Student: The target is the carbon storage regulator from Planctomycetaceae.

Target sequence: MGWIRKESALLVLSRKTGESLLINDFQVTVGWIRFNKVQLVVSGVGDMLPVKQMLYMNEKIKVTTEIEIVVVNIRDEKVRVGITAPPGTAIQRL

Starting antibody Fv, with each chain numbered sequentially: VH: QVQLQQSGAEVKKPGESLKISCEASGYTSILLNIGWVRQMPGKGLEWMGIINIFNGVSRYSPPFQGQVTITADRSITTAYLEWSSLKASDTAMYYCARMGFTLFGKRNSPWGQGTLVTVSS VL: DIQMTQSPDSLAVSLGERATINCESSQTLYSSRYKKYWLAWYQQKPGQPPKLLISWASNRASGVPDRFSGSGSGTSFTLTISSLQAEDVAVYYCQQFYGDTLTFGQGTRLEIK

A model of the two together, with the target as the first chain:
């Protein structure tokens, strides 16, 4: 299931450990989940070296100057992430 | 769009140390992976290794592991290629490049202009 | 490591004629995630750095003339120049992005016959 962003509104999606999102040319994967924090693994398409970032709930990562991911909550071995991105951004589950 | 600018040509003697640079500009993301490529005179391209500018994590092609050191300075978005003791066989053109693909045309894959390193007695 | 073998090592082609360069990998370059192939083609003109021509085996980079095309699947890939121009004199390289190292083919030198 994929989206092309029409507005800069927040899109919220749930992911489990090992599951990924594709946001334009960036892949974001859940590395691990703990009760109050998560590791997000950000890689570029064709990039062999990812960036791993640990985030507590309500913390954010700016993948680009215009694309931001926030950890909304963590429950039932899932993380809910909020995605803010400009119009025309392609977002899909992998 | 990312652009890469390399340091100038070097003439060195065997046994000397050397550190050449590759400065990136125009990036807009936390992912900036810079690869190093050697081209010996009259020869083809050899991938040496790669570094993430943001976190300094590097990876080497096996023939280059332990032969060179790849580092970065995130504050000036610069990657480095370093020899502790140069050999005549290190004489080559050295390129840096941002290597990656794009699905949506949002990322470029530029090469630096090259740094000629000449090592001779 | 994935071995990348180009053929021929050198090629002479008359202006306006078709040039064909082949690249063979020691294993598949297929990405099941993206349903595409992890293969790129580069052009290196004399005295210049390499320039990306083709990504994903067949996707022309921005600004690359449409006389350049890439094809192939699995382990076998082809770069075709449909009507050779004088400015196409260069060495051409394939590169795989599938493995843990980003190996190049040995290069193919293209000259005007």
């Amino acid at each position: 299931m994929g989206w092309i962003r029409k507005e800069s509104a927040l899109l919220v999606l749930s992911r489990k450990t090992g599951e990924s999102l594709l946001i334009n040319d960036f892949q974001v994967t859940v590395g691990w989940i703990r009760f109050n924090k998560v590791q997000l693994v950000v890689s570029g398409v064709g990039d062999m070296l990812p960036v791993k970032q640990m985030l507590y709930m309500n913390e954010k990562i700016k993948v680009t100057t215009e694309i931001e991911i926030v950890v909304v909550n963590i429950r039932d071995e899932k993380v809910r992430v909020g995605i803010t991105a400009p119009p025309g951004t392609a977002i899909q589950r992998l | 769009q990312v652009q890469l600018q390399q340091s100038g040509a070097e003439v060195k003697k065997p046994g000397e140390s050397l550190k050449i640079s590759c400065e990136a500009s125009g990036y807009t993301s936390i992912l900036l992976n810079i690869g190093w490529v050697r081209q010996m005179p009259g020869k083809g391209l050899e991938w040496m290794g790669i570094i993430n500018i943001f976190n300094g994590v590097s990876r080497y092609s096996p023939p280059f592991q332990g032969q060179v050191t790849i580092t970065a300075d995130r504050s000036i978005t610069t990657a480095y290629l370093e020899w502790s003791s140069l050999k005549a066989s290190d004489t080559a053109m050295y390129y840096c490049a941002r290597m990656g693909f794009t699905l949506f045309g949002k990322r470029n894959s530029p090469w630096g202009q090259g740094t000629l390193v000449t090592v001779s007695s | 490591d994935i071995q990348m073998t180009q053929s021929p090592d050198s090629l002479a082609v008359s202006l306006g004629e078709r040039a064909t360069i082949n690249c063979e990998s020691s294993q598949t370059l297929y990405s099941s995630r993206y349903k595409k192939y992890w293969l790129a083609w580069y052009q290196q003109k004399p005295g210049q750095p390499p320039k990306l021509l083709i990504s994903w085996a067949s996707n022309r980079a921005s600004g690359v003339p449409d006389r350049f095309s890439g094809s192939g699947s699995g382990t076998s890939f082809t770069l075709t120049i449909s009507s050779l121009q004088a400015e196409d004199v260069a060495v051409y390289y394939c590169q795989q992005f599938y493995g843990d190292t980003l190996t190049f083919g040995q290069g193919t030198r293209l000259e005007i016959k």

The structures and binding effects are all computed rather than measured, so they may be mistaken.

What happens in the first trial, heavy-chain Ser29Arg/Phe101His?

Tutor: Ser29, in CDR-H1, rests against the target's Phe26 and Thr64, while Phe101, in CDR-H3, makes a backbone hydrogen bond with the target's Val45. The predicted effect is strongly negative. No reliable placement of the antibody emerges, so the contacts cannot explain the result, and the starting design stays the parent.

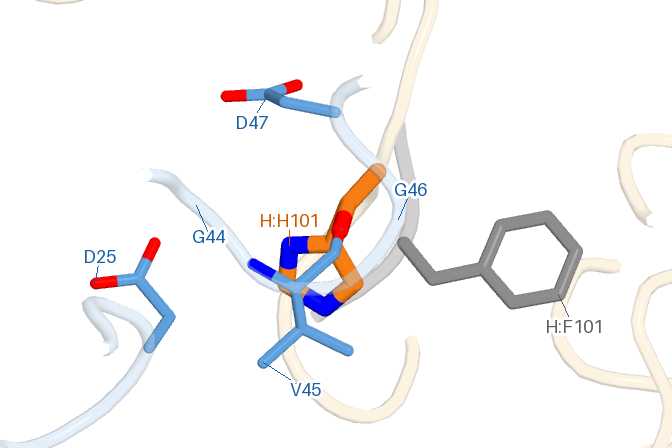
Heavy-chain Phe101His near the target's Val45, Gly46 and Asp47, with the old side chain gray, the new one orange and target residues blue. Each close-up shows one of several predicted models, with close polar atoms joined by dashes; only those that persist from model to model count as bonds in the text.

Student: What about heavy-chain Asn52Leu?

Tutor: Asn52, in CDR-H2, only grazes the target's Leu49 and Val51. Here the predicted effect is positive. Leucine settles against both, probably because a nonpolar side chain suits these hydrophobic neighbors better than an amide does. This design becomes the parent.

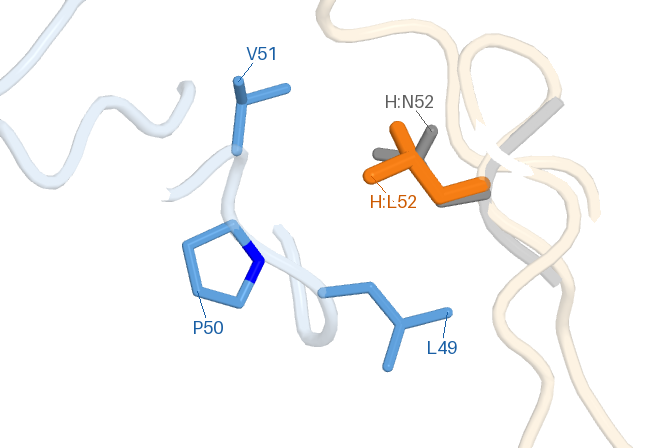
Heavy-chain Asn52Leu beside the target's Leu49, Pro50 and Val51.

Student: And heavy-chain Ser29Pro/Asn33Arg?

Tutor: In this parent, Ser29 hydrogen-bonds to the backbone of the target's Val63. Asn33, also in CDR-H1, lies against the target's Asp47 and Leu49 and bonds to the Leu49 backbone. The pair has a strongly negative predicted effect. Proline contacts Phe26 and Thr64 but loses serine's bond, while arginine bonds to the target's Met48 backbone and gives up asparagine's contacts. Either a stiffened loop or the extra bulk could be responsible.

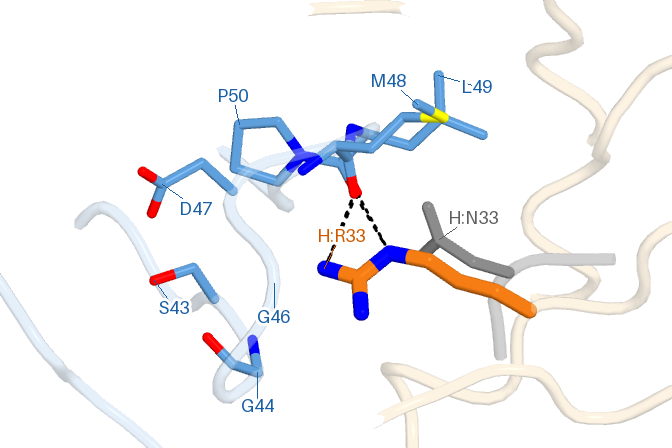
Heavy-chain Asn33Arg near the target's Asp47, Met48 and Leu49.

Student: What does heavy-chain Thr102Val do?

Tutor: Thr102, in CDR-H3, hydrogen-bonds to the target's Asp25. The predicted effect is large and negative. Valine holds no stable contact, and neighboring heavy-chain Leu103 comes away from the target's Leu22. Valine has nearly threonine's shape but no hydroxyl, which suggests that the bond to Asp25 helps anchor the loop.

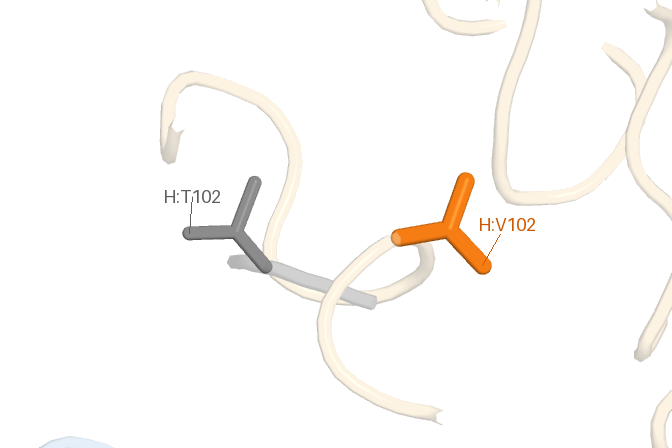
Heavy-chain Thr102Val, with the old binder overlaid on the new pose and no target residue near enough to draw.

Student: How does light-chain Trp38Phe fare?

Tutor: Trp38, in CDR-L1, lies against the target's Val45 and Gly46. Its predicted effect is sharply negative. Phenylalanine only brushes those residues, and CDR-H3 loses several contacts too. The larger indole ring may both cover this target loop and support CDR-H3.

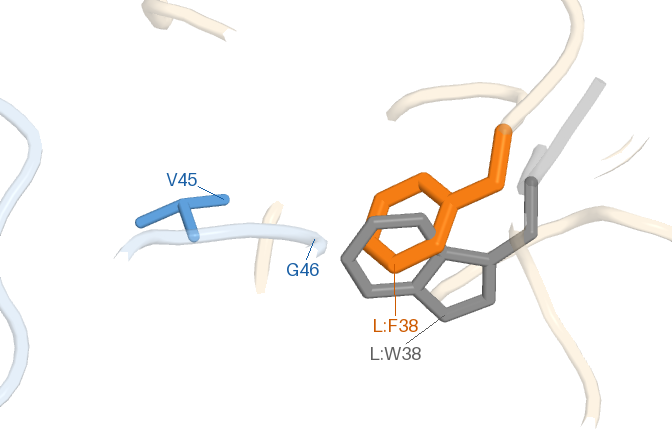
Light-chain Trp38Phe beside the target's Val45 and Gly46.

Student: What about heavy-chain Ser58Thr?

Tutor: Ser58, in CDR-H2, makes only glancing contact with the target's Leu49. The predicted effect is about neutral. Threonine is just as peripheral, so its extra methyl group apparently has little to do. The parent is unchanged.

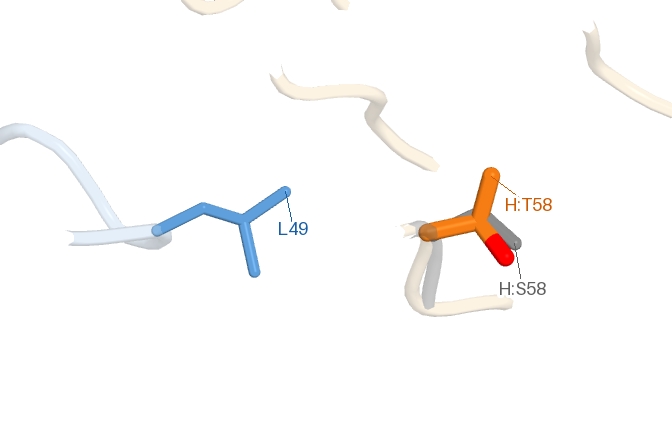
Heavy-chain Ser58Thr near the target's Leu49.

Student: And light-chain Asp100Asn/Leu102Ile?

Tutor: Both are in CDR-L3, where Asp100 grazes the target's Met48 and Leu102 rests on it. Together they have a positive predicted effect. Both new residues contact Met48. Heavy-chain Arg98 also gains a salt bridge with the target's Asp47, and heavy-chain Gly105 a backbone bond to Asp25, though some other contacts lapse.

Removing a negative charge beside hydrophobic Met48 and acidic Asp47 may help, as may isoleucine's different branching, but neither mutation is tested alone. Both join Leu52 in the new parent.

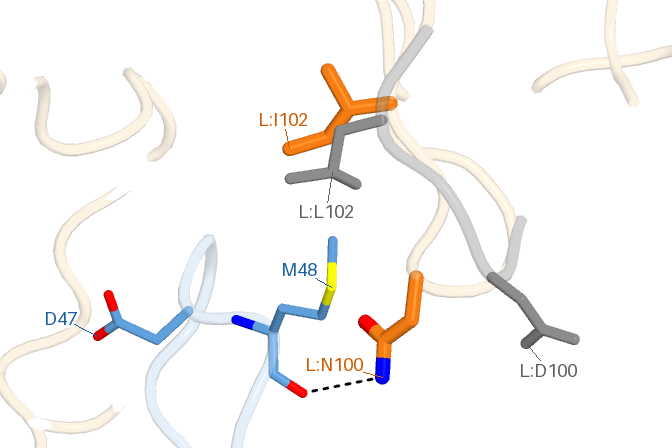
Light-chain Asp100Asn/Leu102Ile beside the target's Asp47 and Met48.

Student: What comes of heavy-chain Phe104Asp?

Tutor: Phe104, in CDR-H3, touches the target's Leu22, Asn24, Asp25 and Ala90, and its backbone bonds to Asp25. The predicted effect is negative. Aspartate keeps no lasting contact, and heavy-chain Thr102 loses its own bond to Asp25. The likely cost is twofold: a broad nonpolar surface disappears, and a negative charge arrives near another.

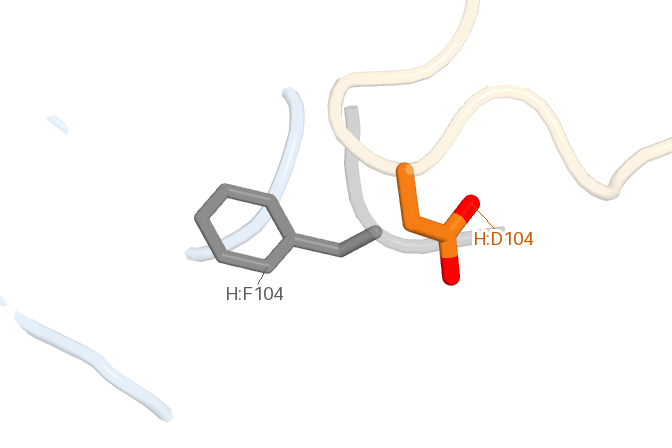
Heavy-chain Phe104Asp, with the old binder overlaid on the new pose and no target residue within drawing range.

Student: What about heavy-chain Ile30Val?

Tutor: Ile30, in CDR-H1, nestles against the target's Val51, Ile61 and Val63 and shares a backbone hydrogen bond with Val63. This mutation's predicted effect is negative. Valine keeps the bond and both valine contacts but no longer reaches Ile61. Being one carbon shorter, it probably underfills this hydrophobic patch.

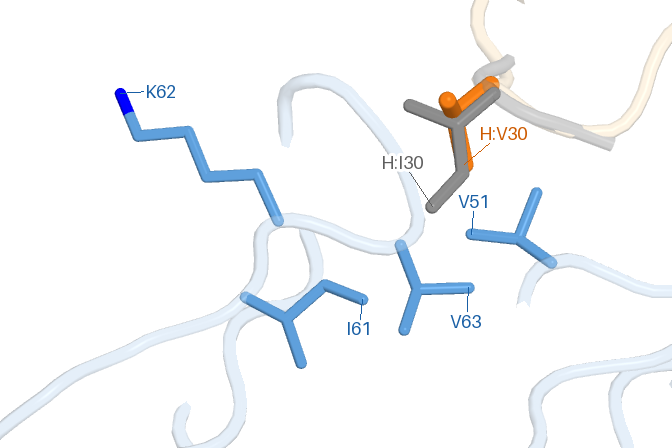
Heavy-chain Ile30Val among the target's Val51, Ile61, Lys62 and Val63.

Student: And light-chain Trp38Leu?

Tutor: In the current parent, Trp38 only skims the target's Val45 and Gly46. The predicted effect comes out negative. Leucine has no consistent target contact, and the salt bridge from heavy-chain Arg98 to the target's Asp47 disappears. Taken with the phenylalanine result, this suggests that tryptophan's bulk supports nearby loops even when its direct contact is light.

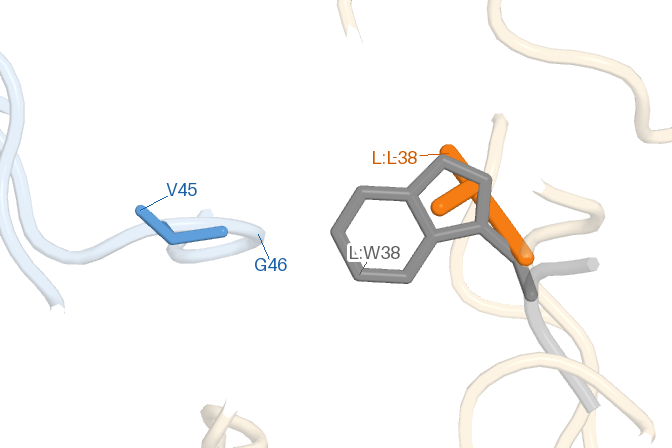
Light-chain Trp38Leu near the target's Val45 and Gly46.

Student: What happens with heavy-chain Arg98Trp?

Tutor: Arg98, at the base of CDR-H3, forms that salt bridge with Asp47. The predicted effect is strongly negative. Tryptophan still hydrogen-bonds to Asp47, but a bulky neutral ring is probably a poor substitute for a flexible, positively charged partner.

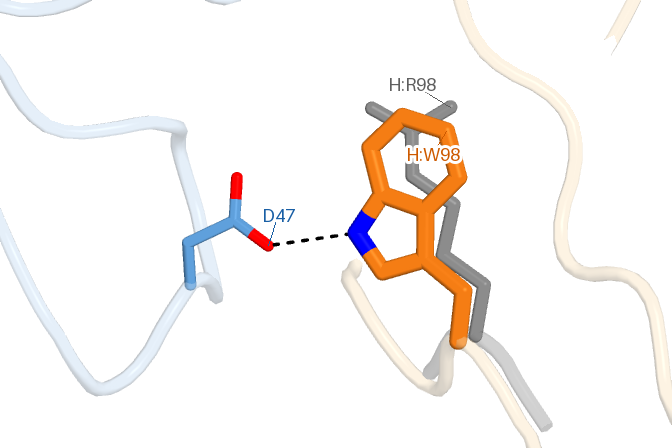
Heavy-chain Arg98Trp beside the target's Asp47.

Student: How about heavy-chain Arg59Ser with light-chain Tyr34Pro?

Tutor: Arg59, in CDR-H2, lies against the target's Met48. Tyr34, in CDR-L1, hydrogen-bonds to the target's Gln27 and touches Val45. For this pair the predicted effect is heavily negative. The complex has no dependable modelled arrangement, so there are no new contacts to interpret and neither mutation can be singled out.

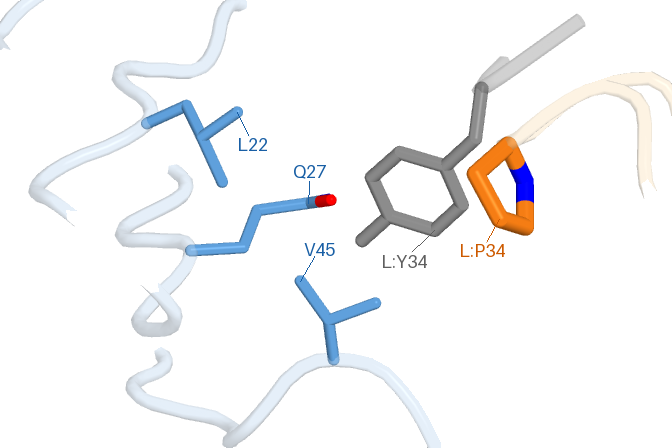
Light-chain Tyr34Pro near the target's Leu22, Gln27 and Val45.

Student: And heavy-chain Phe101Leu with light-chain Arg33Lys?

Tutor: Phe101 now just brushes the target's Val45 and Gly46. Arg33, in CDR-L1, bonds to the target's Gln27 and lies against both it and Leu94. The combined predicted effect is negative. Leucine's contact is as faint as phenylalanine's, while lysine keeps Gln27 but misses Leu94. Arginine's broader tip may fit better, though the heavy-chain mutation could matter as much.

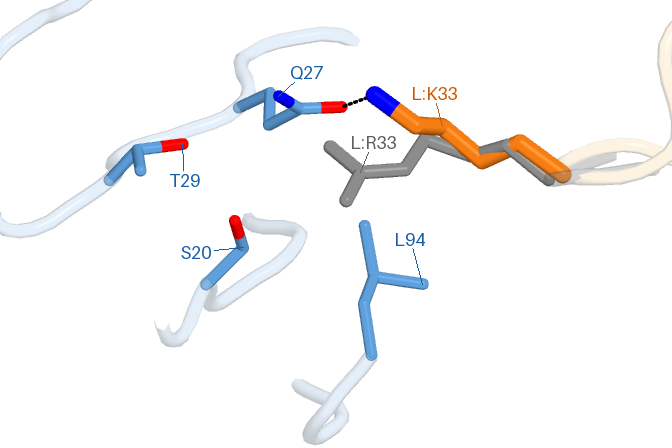
Light-chain Arg33Lys near the target's Ser20, Gln27, Thr29 and Leu94.

Student: What does heavy-chain Ser58Thr/Arg98Phe do?

Tutor: Ser58 grazes the target's Leu49, and Arg98 pairs with Asp47. A negative effect is predicted. Threonine remains peripheral, and phenylalanine finds no stable contact. Since Ser58Thr alone is about neutral on an earlier parent, the lost salt bridge is the likelier cause. The contacts don't explain why tryptophan at position 98 costs more despite keeping a hydrogen bond.

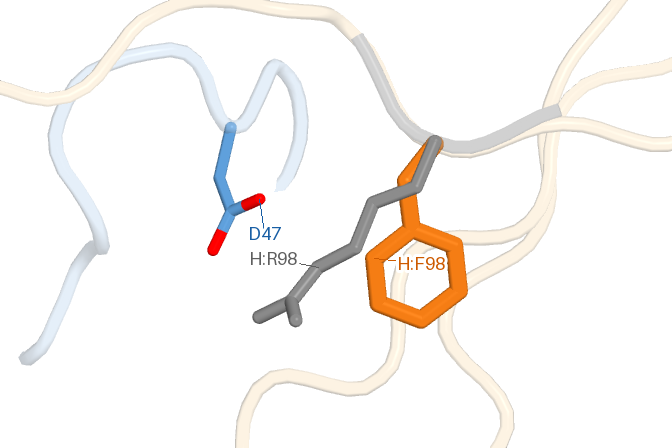
Heavy-chain Arg98Phe near the target's Asp47.

Student: What about light-chain Tyr34Val?

Tutor: Tyr34 bonds to the target's Gln27 and rests on Val45. The predicted effect of this swap is negative. Valine maintains neither contact, and heavy-chain Leu103 loses the target's Leu22. Tyrosine probably suits the site because it offers both a ring for the nonpolar neighbor and a hydroxyl for the polar one.

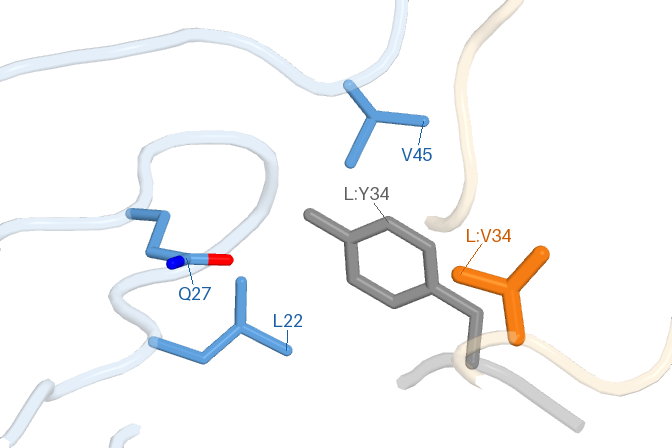
Light-chain Tyr34Val near the target's Leu22, Gln27 and Val45.

Student: And heavy-chain Leu103Asn with light-chain Arg33Asn?

Tutor: Leu103, in CDR-H3, contacts the target's Leu22 and Val45 and bonds through its backbone to Asp25. Arg33 engages Gln27 and Leu94. Their predicted effect is strongly negative. The antibody shifts on the target, Asn103 keeps only the backbone bond, and Asn33 holds nothing consistently. Lost hydrophobic contact and lost reach are both plausible causes.

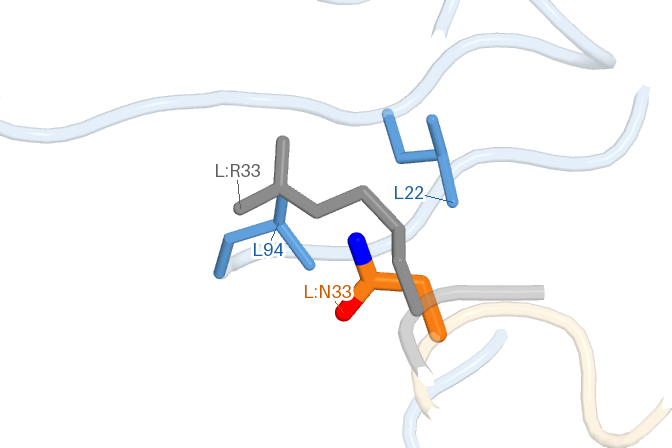
Light-chain Arg33Asn near the target's Leu22 and Leu94, with the old binder overlaid on the new pose.

Student: How does heavy-chain Arg59Tyr fare?

Tutor: Arg59 rests on the target's Met48. The prediction is a large negative effect. Tyrosine still touches Met48, but heavy-chain Asn33 loses its bond to the Met48 backbone, and heavy-chain Phe54 leaves the target's Val51. The rigid ring may disturb its neighbors, although the contacts hardly account for so large a penalty.

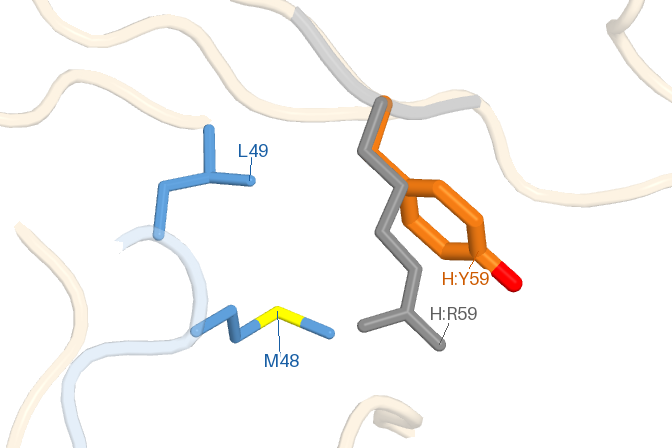
Heavy-chain Arg59Tyr beside the target's Met48 and Leu49.

Student: What about heavy-chain Asn33Gly/Arg107His?

Tutor: Asn33 lies against the target's Asp47 and Leu49 and bonds to the backbones of Met48 and Leu49. Arg107, in CDR-H3, forms a salt bridge with Asp47 and bonds to the Val45 backbone. The predicted effect is strongly negative. No trustworthy binding arrangement results, so any reason is tentative, but glycine has no side chain to bond with, and histidine is shorter than arginine and usually uncharged.

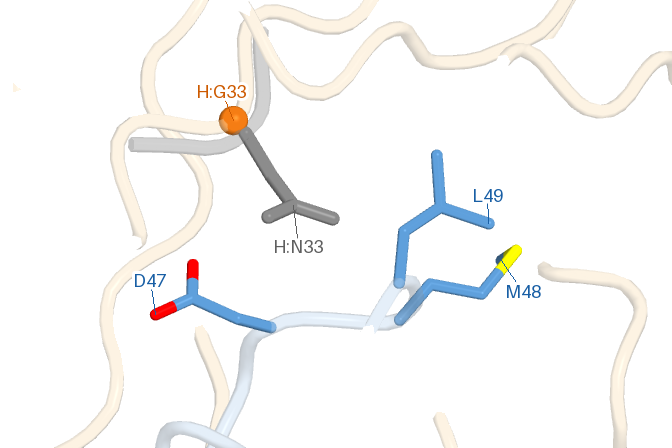
Heavy-chain Asn33Gly near the target's Asp47, Met48 and Leu49, with the variant overlaid on the parent's pose.

Student: Which design comes out best overall?

Tutor: The one carrying heavy-chain Asn52Leu and light-chain Asp100Asn/Leu102Ile. Its predicted effect relative to the start is strongly positive, and its interface is modelled with confidence.

Its sequence is: VH: QVQLQQSGAEVKKPGESLKISCEASGYTSILLNIGWVRQMPGKGLEWMGIILIFNGVSRYSPPFQGQVTITADRSITTAYLEWSSLKASDTAMYYCARMGFTLFGKRNSPWGQGTLVTVSS VL: DIQMTQSPDSLAVSLGERATINCESSQTLYSSRYKKYWLAWYQQKPGQPPKLLISWASNRASGVPDRFSGSGSGTSFTLTISSLQAEDVAVYYCQQFYGNTITFGQGTRLEIK

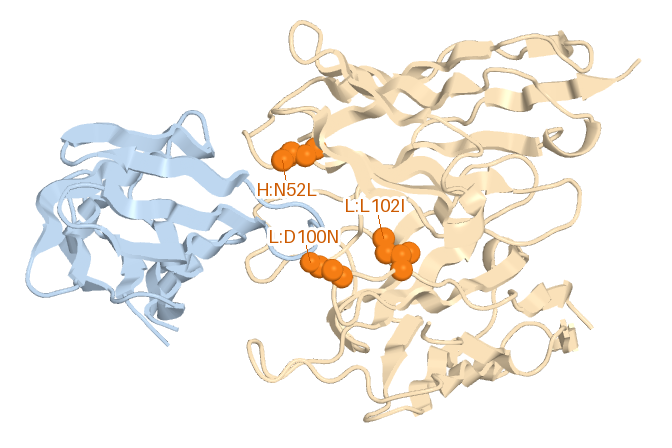
The whole final complex, with the target pale blue, the binder pale orange and the side chains that differ from the start as orange spheres.

Student: What does this target want from a binder?

Tutor: The predictions favor nonpolar side chains that fill its hydrophobic patches. Heavy-chain Ile30 and Leu31 cover the area around the target's Val51 and Val63, heavy-chain Leu52 meets Leu49, and heavy-chain Leu103 and Phe104 cover Leu22. Around the target's Met48, they favor light-chain Asn100 and Ile102 as a pair, with heavy-chain Arg59 retained.

The two acidic target residues call for different partners. Asp25 takes hydrogen bonds from heavy-chain Thr102's hydroxyl and the backbone of residues 103 to 106, while Asp47 pairs with positively charged heavy-chain Arg98 and Arg107. Heavy-chain Asn33 holds the adjoining target backbone, though it and Arg107 are only changed alongside other mutations. On the light chain, large aromatics are preferred: Tyr34 spanning the target's Gln27 and Val45, and Trp38 nearby.

The predictions argue against shortening these hydrophobic or aromatic side chains, removing the hydroxyl or adding a negative charge near Asp25, and trading heavy-chain Arg59 or Arg98 for an aromatic ring. Even substitutions that look conservative can be costly here.